# Mutating a minibinder against Babesia tRNA(adenine(34)) deaminase

The target is tRNA(adenine(34)) deaminase from Babesia, or possibly one domain of it. Enzymes of this family convert adenosine to inosine at the tRNA wobble position.

Target sequence: MLNEADIDNFMTAALDEARDALERGEVAVGCVIVDKEKKTIVARAGNSTNQKHNSTWHCEFGAIDTLFSLVPDGKIGANDQANIQAFTSRYALFVTCEPCIMCATALHIVGLTDIYYGCDNEKFGGCGSVLSLHEGYGDFPPLNCHKGIRAEEAIQLLQTFYASGNPKGRYLLLEYNPCPAPESKRHRKLT

The site spans helices and loops, mixing hydrophobic side chains with polar and charged ones. The binder is a largely helical protein of 85 residues.

Starting design: GEYRPIDLLGKFSGSKAEILEIFNNFFKRGSDLFDELDDLYDEYEEFAESVDEEDDEFSDEEKEELQDLINKLIEKLEELGYYIV

Structure prediction before any mutation:
């Protein structure tokens, strides 16, 4: 079982991955996957959409890819959900920002359901902000989400990224507030 | 090897309808935020109607088309100043 000191230490590691992403010119989001029994990090990733030339390479996918690379193909039975669930049930994800709808879906599919996250993803979050996939969805099991861990630090890293001059539209969409209010106007539709 | 999001979508026998509904919310969210994304949501709806729900798995062609639509959404949002994380 992870105690509060464990949780704080592993979120520190996720924040370090977010800082590394920021230094690479990526959005400042990072994550680690932790073996809950050994209390060790088995995968770490920062956002890599620019580096991978693929807009869907959020840090969660990088960490999942690393986790599954630890086991030879065929040993888990890639099309056998019970075997995949047994494998992933040992691990937890620590991520600096609430998984988006796409990433939350991937977490459900692979059965990596113990999730610790920092700040909310108010525009596209799948774990409570826009959808509540963590409560279960159809035949998918619920995600066990622990939110708000070092959220202020996670927010500050994102603010630093946006303050460094988003070259594609740093002044087009001013809804992204450096210190977000609880009922932010981020859902406003442009006309 | 690397796991792409598209590879995860086709990895499990699951309800294609549930996955399509989740992504409908993803693309609808984009359209709700920006009129510039209305046509892309229409594109997604056409894709979703074309999916063969009698097969248990997404075909390779369906996976690639969904991946392309997701890429377009994220890229258009980034052009508008939004970064999905």
């Amino acid at each position: 079982m992870l105690n509060e000191a464990d949780i704080d230490n592993f979120m520190t590691a996720a924040l370090d991955e977010a800082r590394d992403a920021l230094e690479r010119g990526e959005v400042a989001v990072g994550c680690v996957i932790v073996d809950k029994e050994k209390k060790t990090i088995v995968a770490r990733a920062g956002n890599s959409t620019n580096q991978k030339h693929n807009s869907t390479w959020h840090c969660e996918f990088g960490a999942i890819d690393t986790l599954f690379s630890l086991v030879p193909d065929g040993k888990i039975g890639a099309n056998d959900q019970a075997n995949i669930q047994a494998f992933t049930s040992r691990y937890a994800l620590f991520v600096t920002c609430e998984p988006c709808i796409m990433c939350a879906t991937a977490l459900h599919i692979v059965g990596l359901t113990d999730i610790y996250y920092g700040c909310d993803n108010e525009k596209f979050g799948g774990c409570g902000s826009v959808l509540s996939l963590h409560e279960g969805y159809g035949d998918f099991p619920p995600l066990n989400c622990h939110k708000g861990i070092r959220a202020e630090e996670a927010i500050q890293l994102l603010q630093t990224f946006y303050a460094s001059g988003n070259p594609k539209g740093r002044y087009l969409l001013l809804e992204y507030n450096p210190c977000p209010a609880p009922e932010s106007k981020r859902h406003r539709k442009l006309t | 090897g690397e796991y792409r999001p598209i590879d995860l979508l086709g990895k499990f026998s699951g309800s294609k309808a549930e996955i399509l509904e989740i992504f409908n919310n993803f693309f609808k969210r984009g359209s709700d935020l920006f009129d510039e994304l209305d046509d892309l949501y229409d594109e997604y709806e056409e894709f979703a109607e074309s999916v063969d729900e009698e097969d248990d798995e997404f075909s390779d062609e369906e996976k690639e088309e969904l991946q392309d639509l997701i890429n377009k959404l994220i890229e258009k949002l980034e052009e508008l100043g939004y970064y999905i994380v």

At the outset, binder helix 1 lies near target F61, helix 2 runs past target M102 and F124, helix 4 crosses target T56, and the C-terminal tail reaches target V27 and H58.

All structures and binding effects described here come from computation, and none has been measured. Each design is made from the incumbent, the best design so far, and compared with it.

## Design 1: I74F

I74F, in binder helix 4, is predicted to boost binding. The isoleucine rests against target S55 and T56; phenylalanine keeps both and extends to H58 and M102. The larger ring plausibly fills space between these parts of the site. Elsewhere, binder Q67 gains a hydrogen bond to target N54, while binder Y83 loses one to target N166. This design becomes the incumbent.

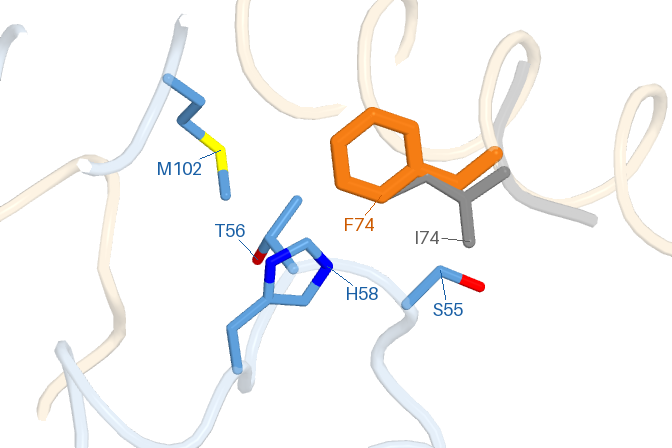
Binder I74F, with the old side chain in gray, the new one in orange, and target S55, T56, H58 and M102 in blue. The close-ups each come from a single predicted structure, whose polar contacts are dashed; the text goes by what most predictions agree on, which may be fewer bonds.

## Design 2: I70K

With I70K, one turn earlier in helix 4, predicted affinity is far lower. Binder I70 sits against target T56, but the lysine variant cannot be placed reliably, so its contacts are unknown. One possible cause is the cost of bringing a charge into a partly buried position. I70 stays.

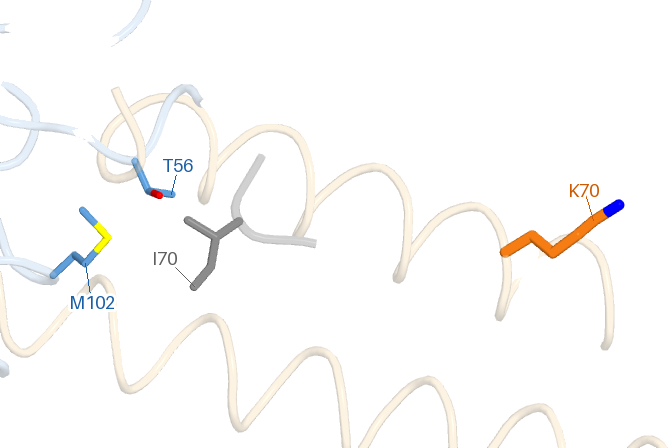
Binder I70K near target T56 and M102, with the variant superimposed on the earlier design's pose.

## Design 3: E2N

E2N, in the binder's N-terminal loop, leaves predicted affinity about the same. The glutamate's salt bridge to target K52 disappears, and asparagine only grazes target D65. Binder L9 meanwhile picks up target I109. The salt bridge may be worth little, as is common near solvent, or the new packing may offset its loss. The mutation is not kept.

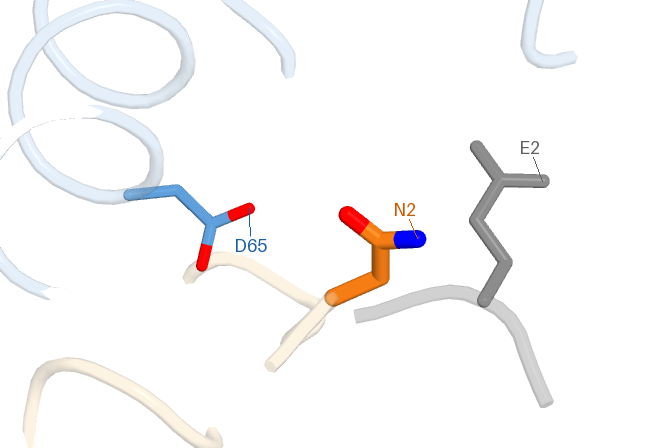
Binder E2N beside target D65, with the old binder superimposed on the new pose.

## Design 4: F12Y

The modelled interaction is essentially unchanged by F12Y in helix 1. Binder F12 occupies a hydrophobic patch formed by target F68, I84, I109 and V110. Tyrosine retains I109 but trades the rest for target Q81, a polar neighbour that may better suit its hydroxyl. The incumbent stands.

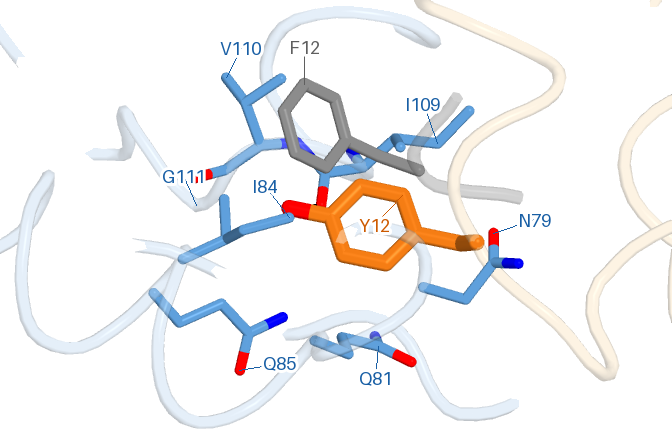
Binder F12Y among target Q81, I84, I109 and V110.

## Design 5: F12G

F12G removes the same side chain entirely and is predicted to bind about as tightly as the incumbent. Glycine gives up the hydrophobic patch and only skims target Q81 and I109. Binder Y3 now meets target F68, which may compensate in part, although other packing is lost too. The contacts do not fully explain why losing the ring costs so little. F12 is retained.

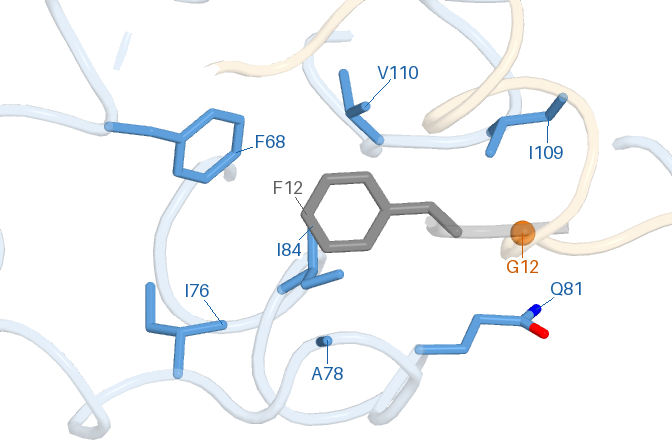
Binder F12G with target F68, Q81, I84, I109 and V110.

## Design 6: F26S

F26S, in helix 2, gives a poorer predicted binder. The phenylalanine nestles among target I101, M102 and F124, which serine can hardly reach. A small polar side chain probably leaves this nonpolar surface poorly covered, and no new contacts appear elsewhere to make up for it. The incumbent keeps F26.

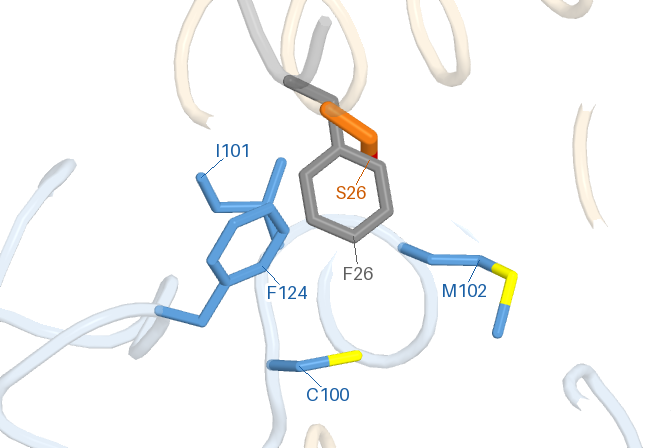
Binder F26S facing target C100, I101, M102 and F124.

## Design 7: I84P

The design carrying I84P in the binder's tail is predicted to bind more tightly. Proline preserves the backbone hydrogen bond to target H58 and the contact with target F124, but gives up the isoleucine's packing against target H58 and C100. Reduced local packing does not explain a gain; proline may instead restrict the tail to a shape suited to the site. I84P joins I74F in the incumbent.

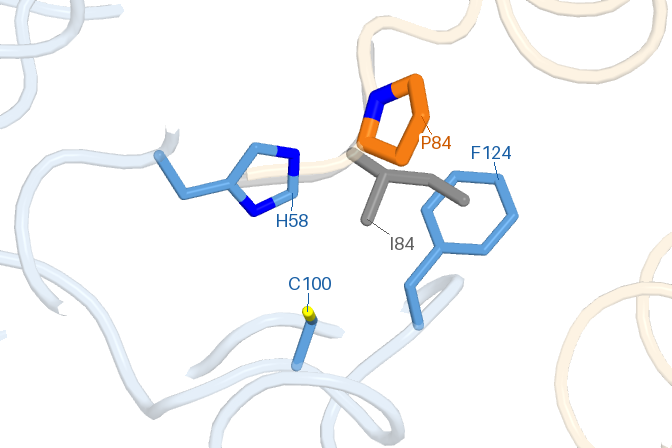
Binder I84P next to target H58, C100 and F124.

## Design 8: F12R

F12R, in helix 1, is predicted to diminish binding. In the incumbent, F12 lies against target F68, I76, I84 and V110. Arginine leaves that patch for target I109, D139 and F140, forming a hydrogen bond to the D139 backbone. Since glycine is tolerated here, the added charge is a likelier cause than the missing ring. The mutation is dropped.

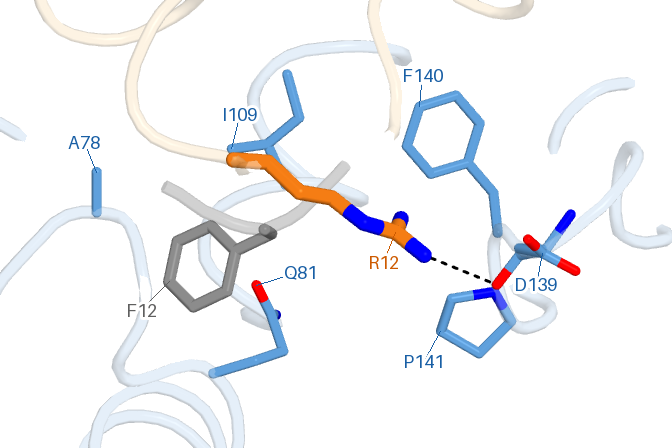
Binder F12R with target I109, D139 and F140, the old binder overlaid on the new pose.

## Design 9: Y82T/P84Y

Under the paired tail mutations Y82T/P84Y, the modelled interaction gets much weaker. Binder Y82 leans on target K123 and F124, which threonine scarcely meets. Tyrosine at binder position 84 loses the proline's hold on target H58 and F124 and moves to target V27, C97 and Y162. The whole binder shifts, and helix 1 loses packing as well. The tail may help set the binding orientation, but the two effects cannot be separated. Neither mutation is kept.

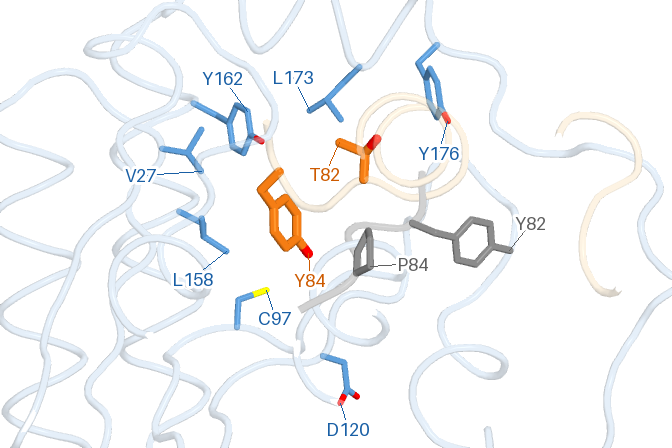
Binder Y82T/P84Y with target V27, C97 and Y162, the old binder overlaid on the new pose.

## Design 10: I22M/I70V

Predicted affinity is higher with I22M/I70V, in helices 2 and 4. Methionine keeps the isoleucine's contacts with target M102 and T105 and adds I101, while the smaller valine still rests on target T56. Binder E21 loses contact with target Y137. The reach of a flexible, unbranched methionine could explain the gain, though neither mutation is tested alone. Both enter the incumbent.

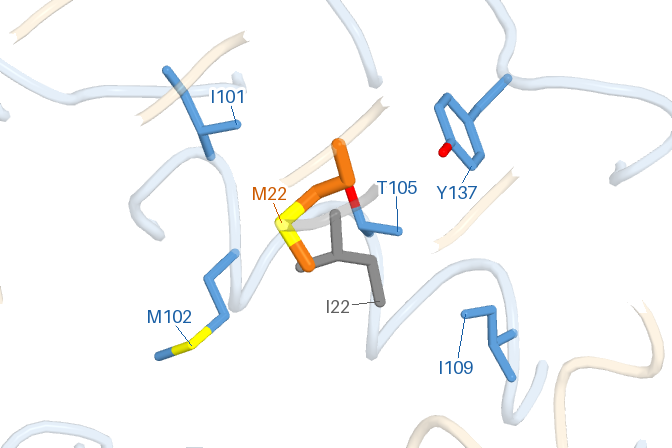
Binder I22M among target I101, M102, T105, I109 and Y137.

## Design 11: I19L/M22F

I19L/M22F, both in helix 2, makes a far poorer predicted binder. In the incumbent, I19 only brushes target I109 and Y137, while M22 fits against target I101, M102 and T105. No dependable arrangement emerges for the variant. A rigid ring may not fit where methionine does, but I19L could also contribute. The pair is discarded.

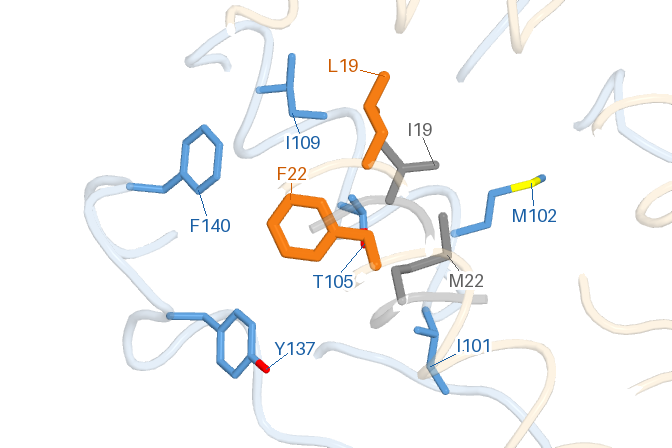
Binder I19L/M22F near target I101, M102, T105, I109 and Y137.

## Design 12: F26T

With F26T in helix 2, the design is predicted to bind far more weakly. The ring covers target C100, I101, M102 and F124, whereas threonine makes only glancing contact with the latter three. Binder M22 also loses target I101, and binder F74 loses target T56, despite some new packing elsewhere. As with serine, the side chain seems too small and polar for this patch. F26 stays.

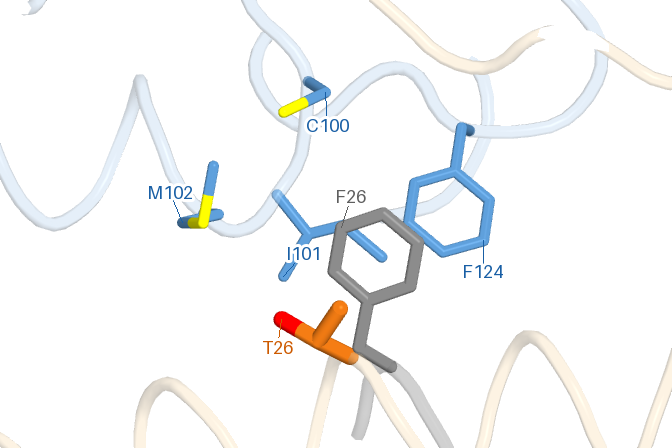
Binder F26T facing target C100, I101, M102 and F124.

## Design 13: V85K

V85K, at the binder's C-terminus, is predicted to diminish binding sharply. Valine tucks against target V27 and V29, and its backbone hydrogen-bonds to target H58. The lysine variant's placement is too uncertain to assign contacts. A long, charged side chain is presumably a poor match for a spot that holds a compact hydrophobic one. The incumbent is unchanged.

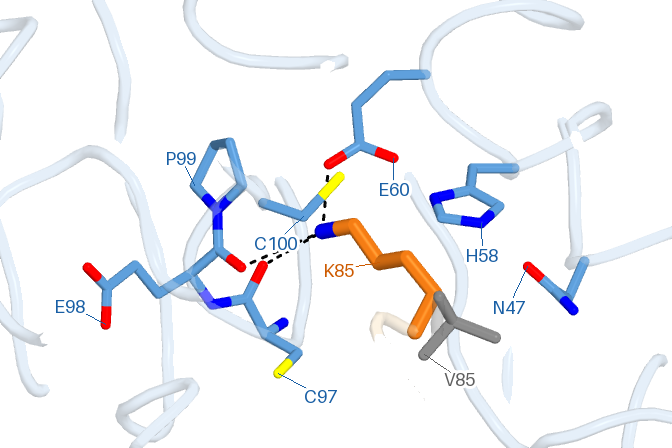
Binder V85K near target N47, H58, E60, C97 and C100.

## Design 14: L9I

Predicted affinity is much lower after L9I in helix 1. Leucine bridges target F61 and A106, while isoleucine keeps only F61. Branching closer to the backbone may shorten the side chain's reach and suit the helix less well, although this small change in contacts hardly accounts for so large an effect. L9 is retained.

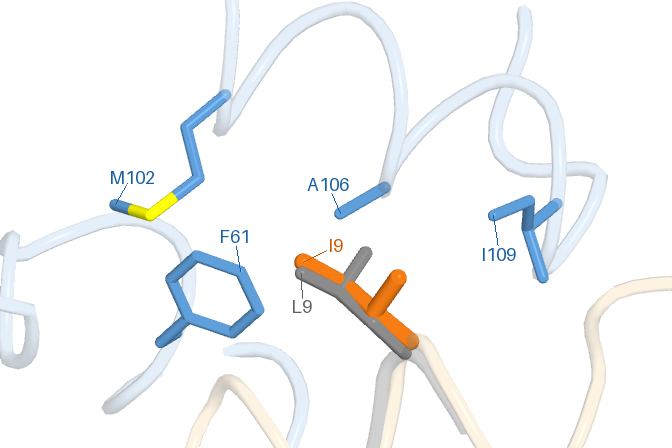
Binder L9I with target F61, M102, A106 and I109.

## Design 15: M22W

The modelled interaction gets far weaker with M22W in helix 2. Methionine lies along target I101, M102 and T105; with tryptophan, the binder has no well-defined position on the target. Isoleucine and methionine are both accommodated here, whereas both aromatic variants fare badly, which suggests limited room for a ring. M22 stays.

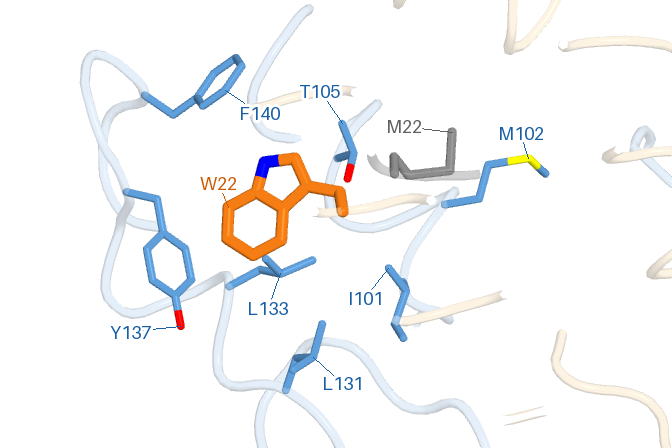
Binder M22W among target I101, M102, T105, L131 and Y137.

## Design 16: S13G/E21N

S13G/E21N, in the loop after helix 1 and in helix 2, yields a better predicted binder. Glycine loosens the serine's contact with target I109. Binder E21 has no consistent partner in the incumbent, but asparagine hydrogen-bonds to target Y137, and binder M22 gains a backbone hydrogen bond to the same tyrosine. These bonds may help, as may glycine's freedom in the loop, but neither mutation is isolated. Both are carried forward.

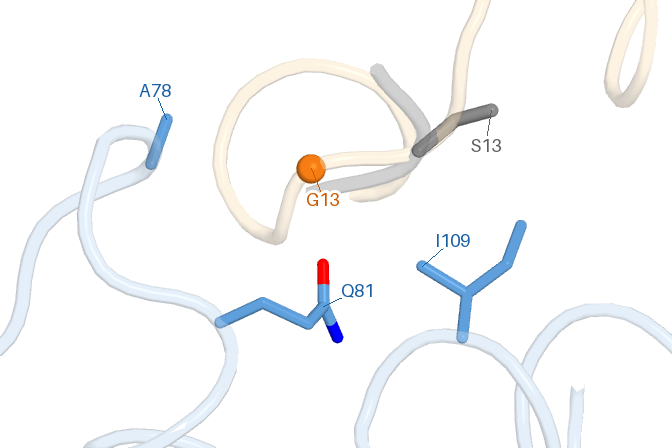
Binder S13G beside target A78, Q81 and I109.

## Design 17: F12R/S31A

The F12R/S31A design, altered in helices 1 and 2, is predicted to bind more weakly. This time arginine stays on target F68, I84 and V110, and a hydrogen bond to the backbone of target I76 replaces a backbone bond with target Q81. Alanine loses the serine's faint contact with target K185. The result fits a penalty for charge in this patch, as inferred for F12R alone, though S31A may play a part. Neither is adopted.

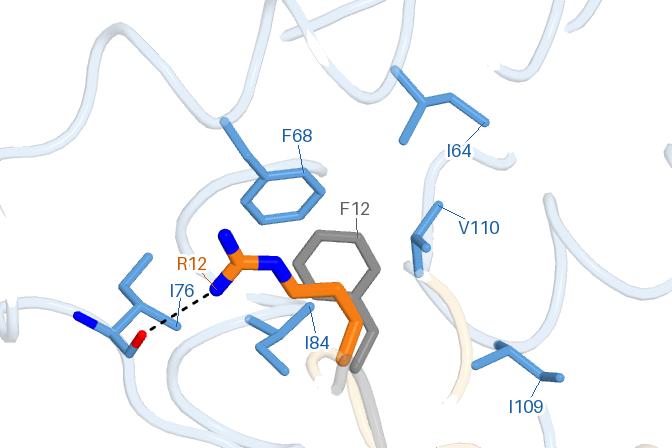
Binder F12R among target F68, I76, I84 and V110.

## Design 18: F26T

F26T, now made in the incumbent that carries S13G/E21N, is predicted to diminish binding. Threonine again loses target C100 and only grazes I101, M102 and F124. Binder N71 gains a hydrogen bond to target S55, while binder F12 loses its backbone bond with target Q81. The penalty is smaller than in design 12, but points to the same need for nonpolar bulk. F26 is kept.

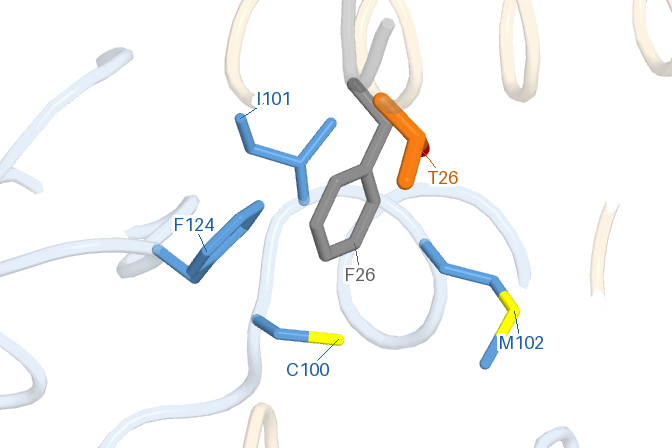
Binder F26T beside target C100, I101, M102 and F124.

## The resulting binder: S13G/E21N/I22M/I70V/I74F/I84P

Design 16 is the best overall. It is predicted to bind far more tightly than the starting design, and its interface is modelled with confidence.

Final sequence: GEYRPIDLLGKFGGSKAEILNMFNNFFKRGSDLFDELDDLYDEYEEFAESVDEEDDEFSDEEKEELQDLVNKLFEKLEELGYYPV

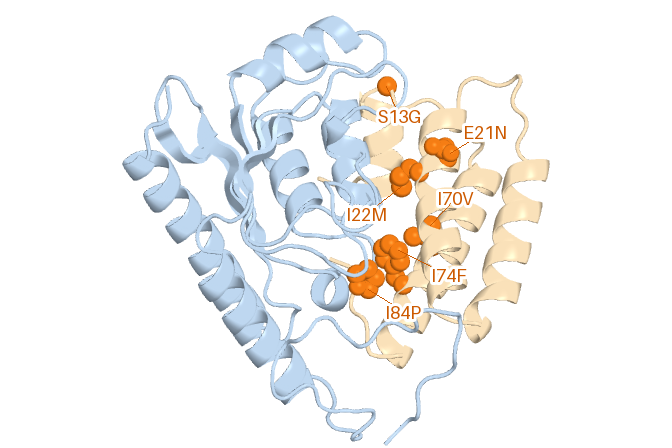
The whole final complex, with the target in pale blue, the binder in pale orange and the side chains changed from the start as orange spheres.

## What this target wants from a binder

The predictions favor well-fitted hydrophobic cover over target I101, M102 and F124. On the binder, that means phenylalanine at 26, a flexible aliphatic side chain such as methionine at 22, and phenylalanine at 74 to link target T56 with M102. Nearby, they favor leucine at binder position 9 and accept valine or isoleucine at 70.

In the binder's tail, they favor P84 beside target H58 and F124, and V85 against target V27 and V29, with Y82 retained. Binder G13 and N21 are favored as a pair, the asparagine offering a hydrogen bond to target Y137. The salt bridge from binder position 2 and the ring at 12 each appear dispensable.

The binder changes that the predictions argue against are small polar residues at 26, aromatic bulk at 22, isoleucine at 9, the Y82T/P84Y pair, and positive charge at 12, 70 or 85, where nonpolar side chains otherwise meet the target.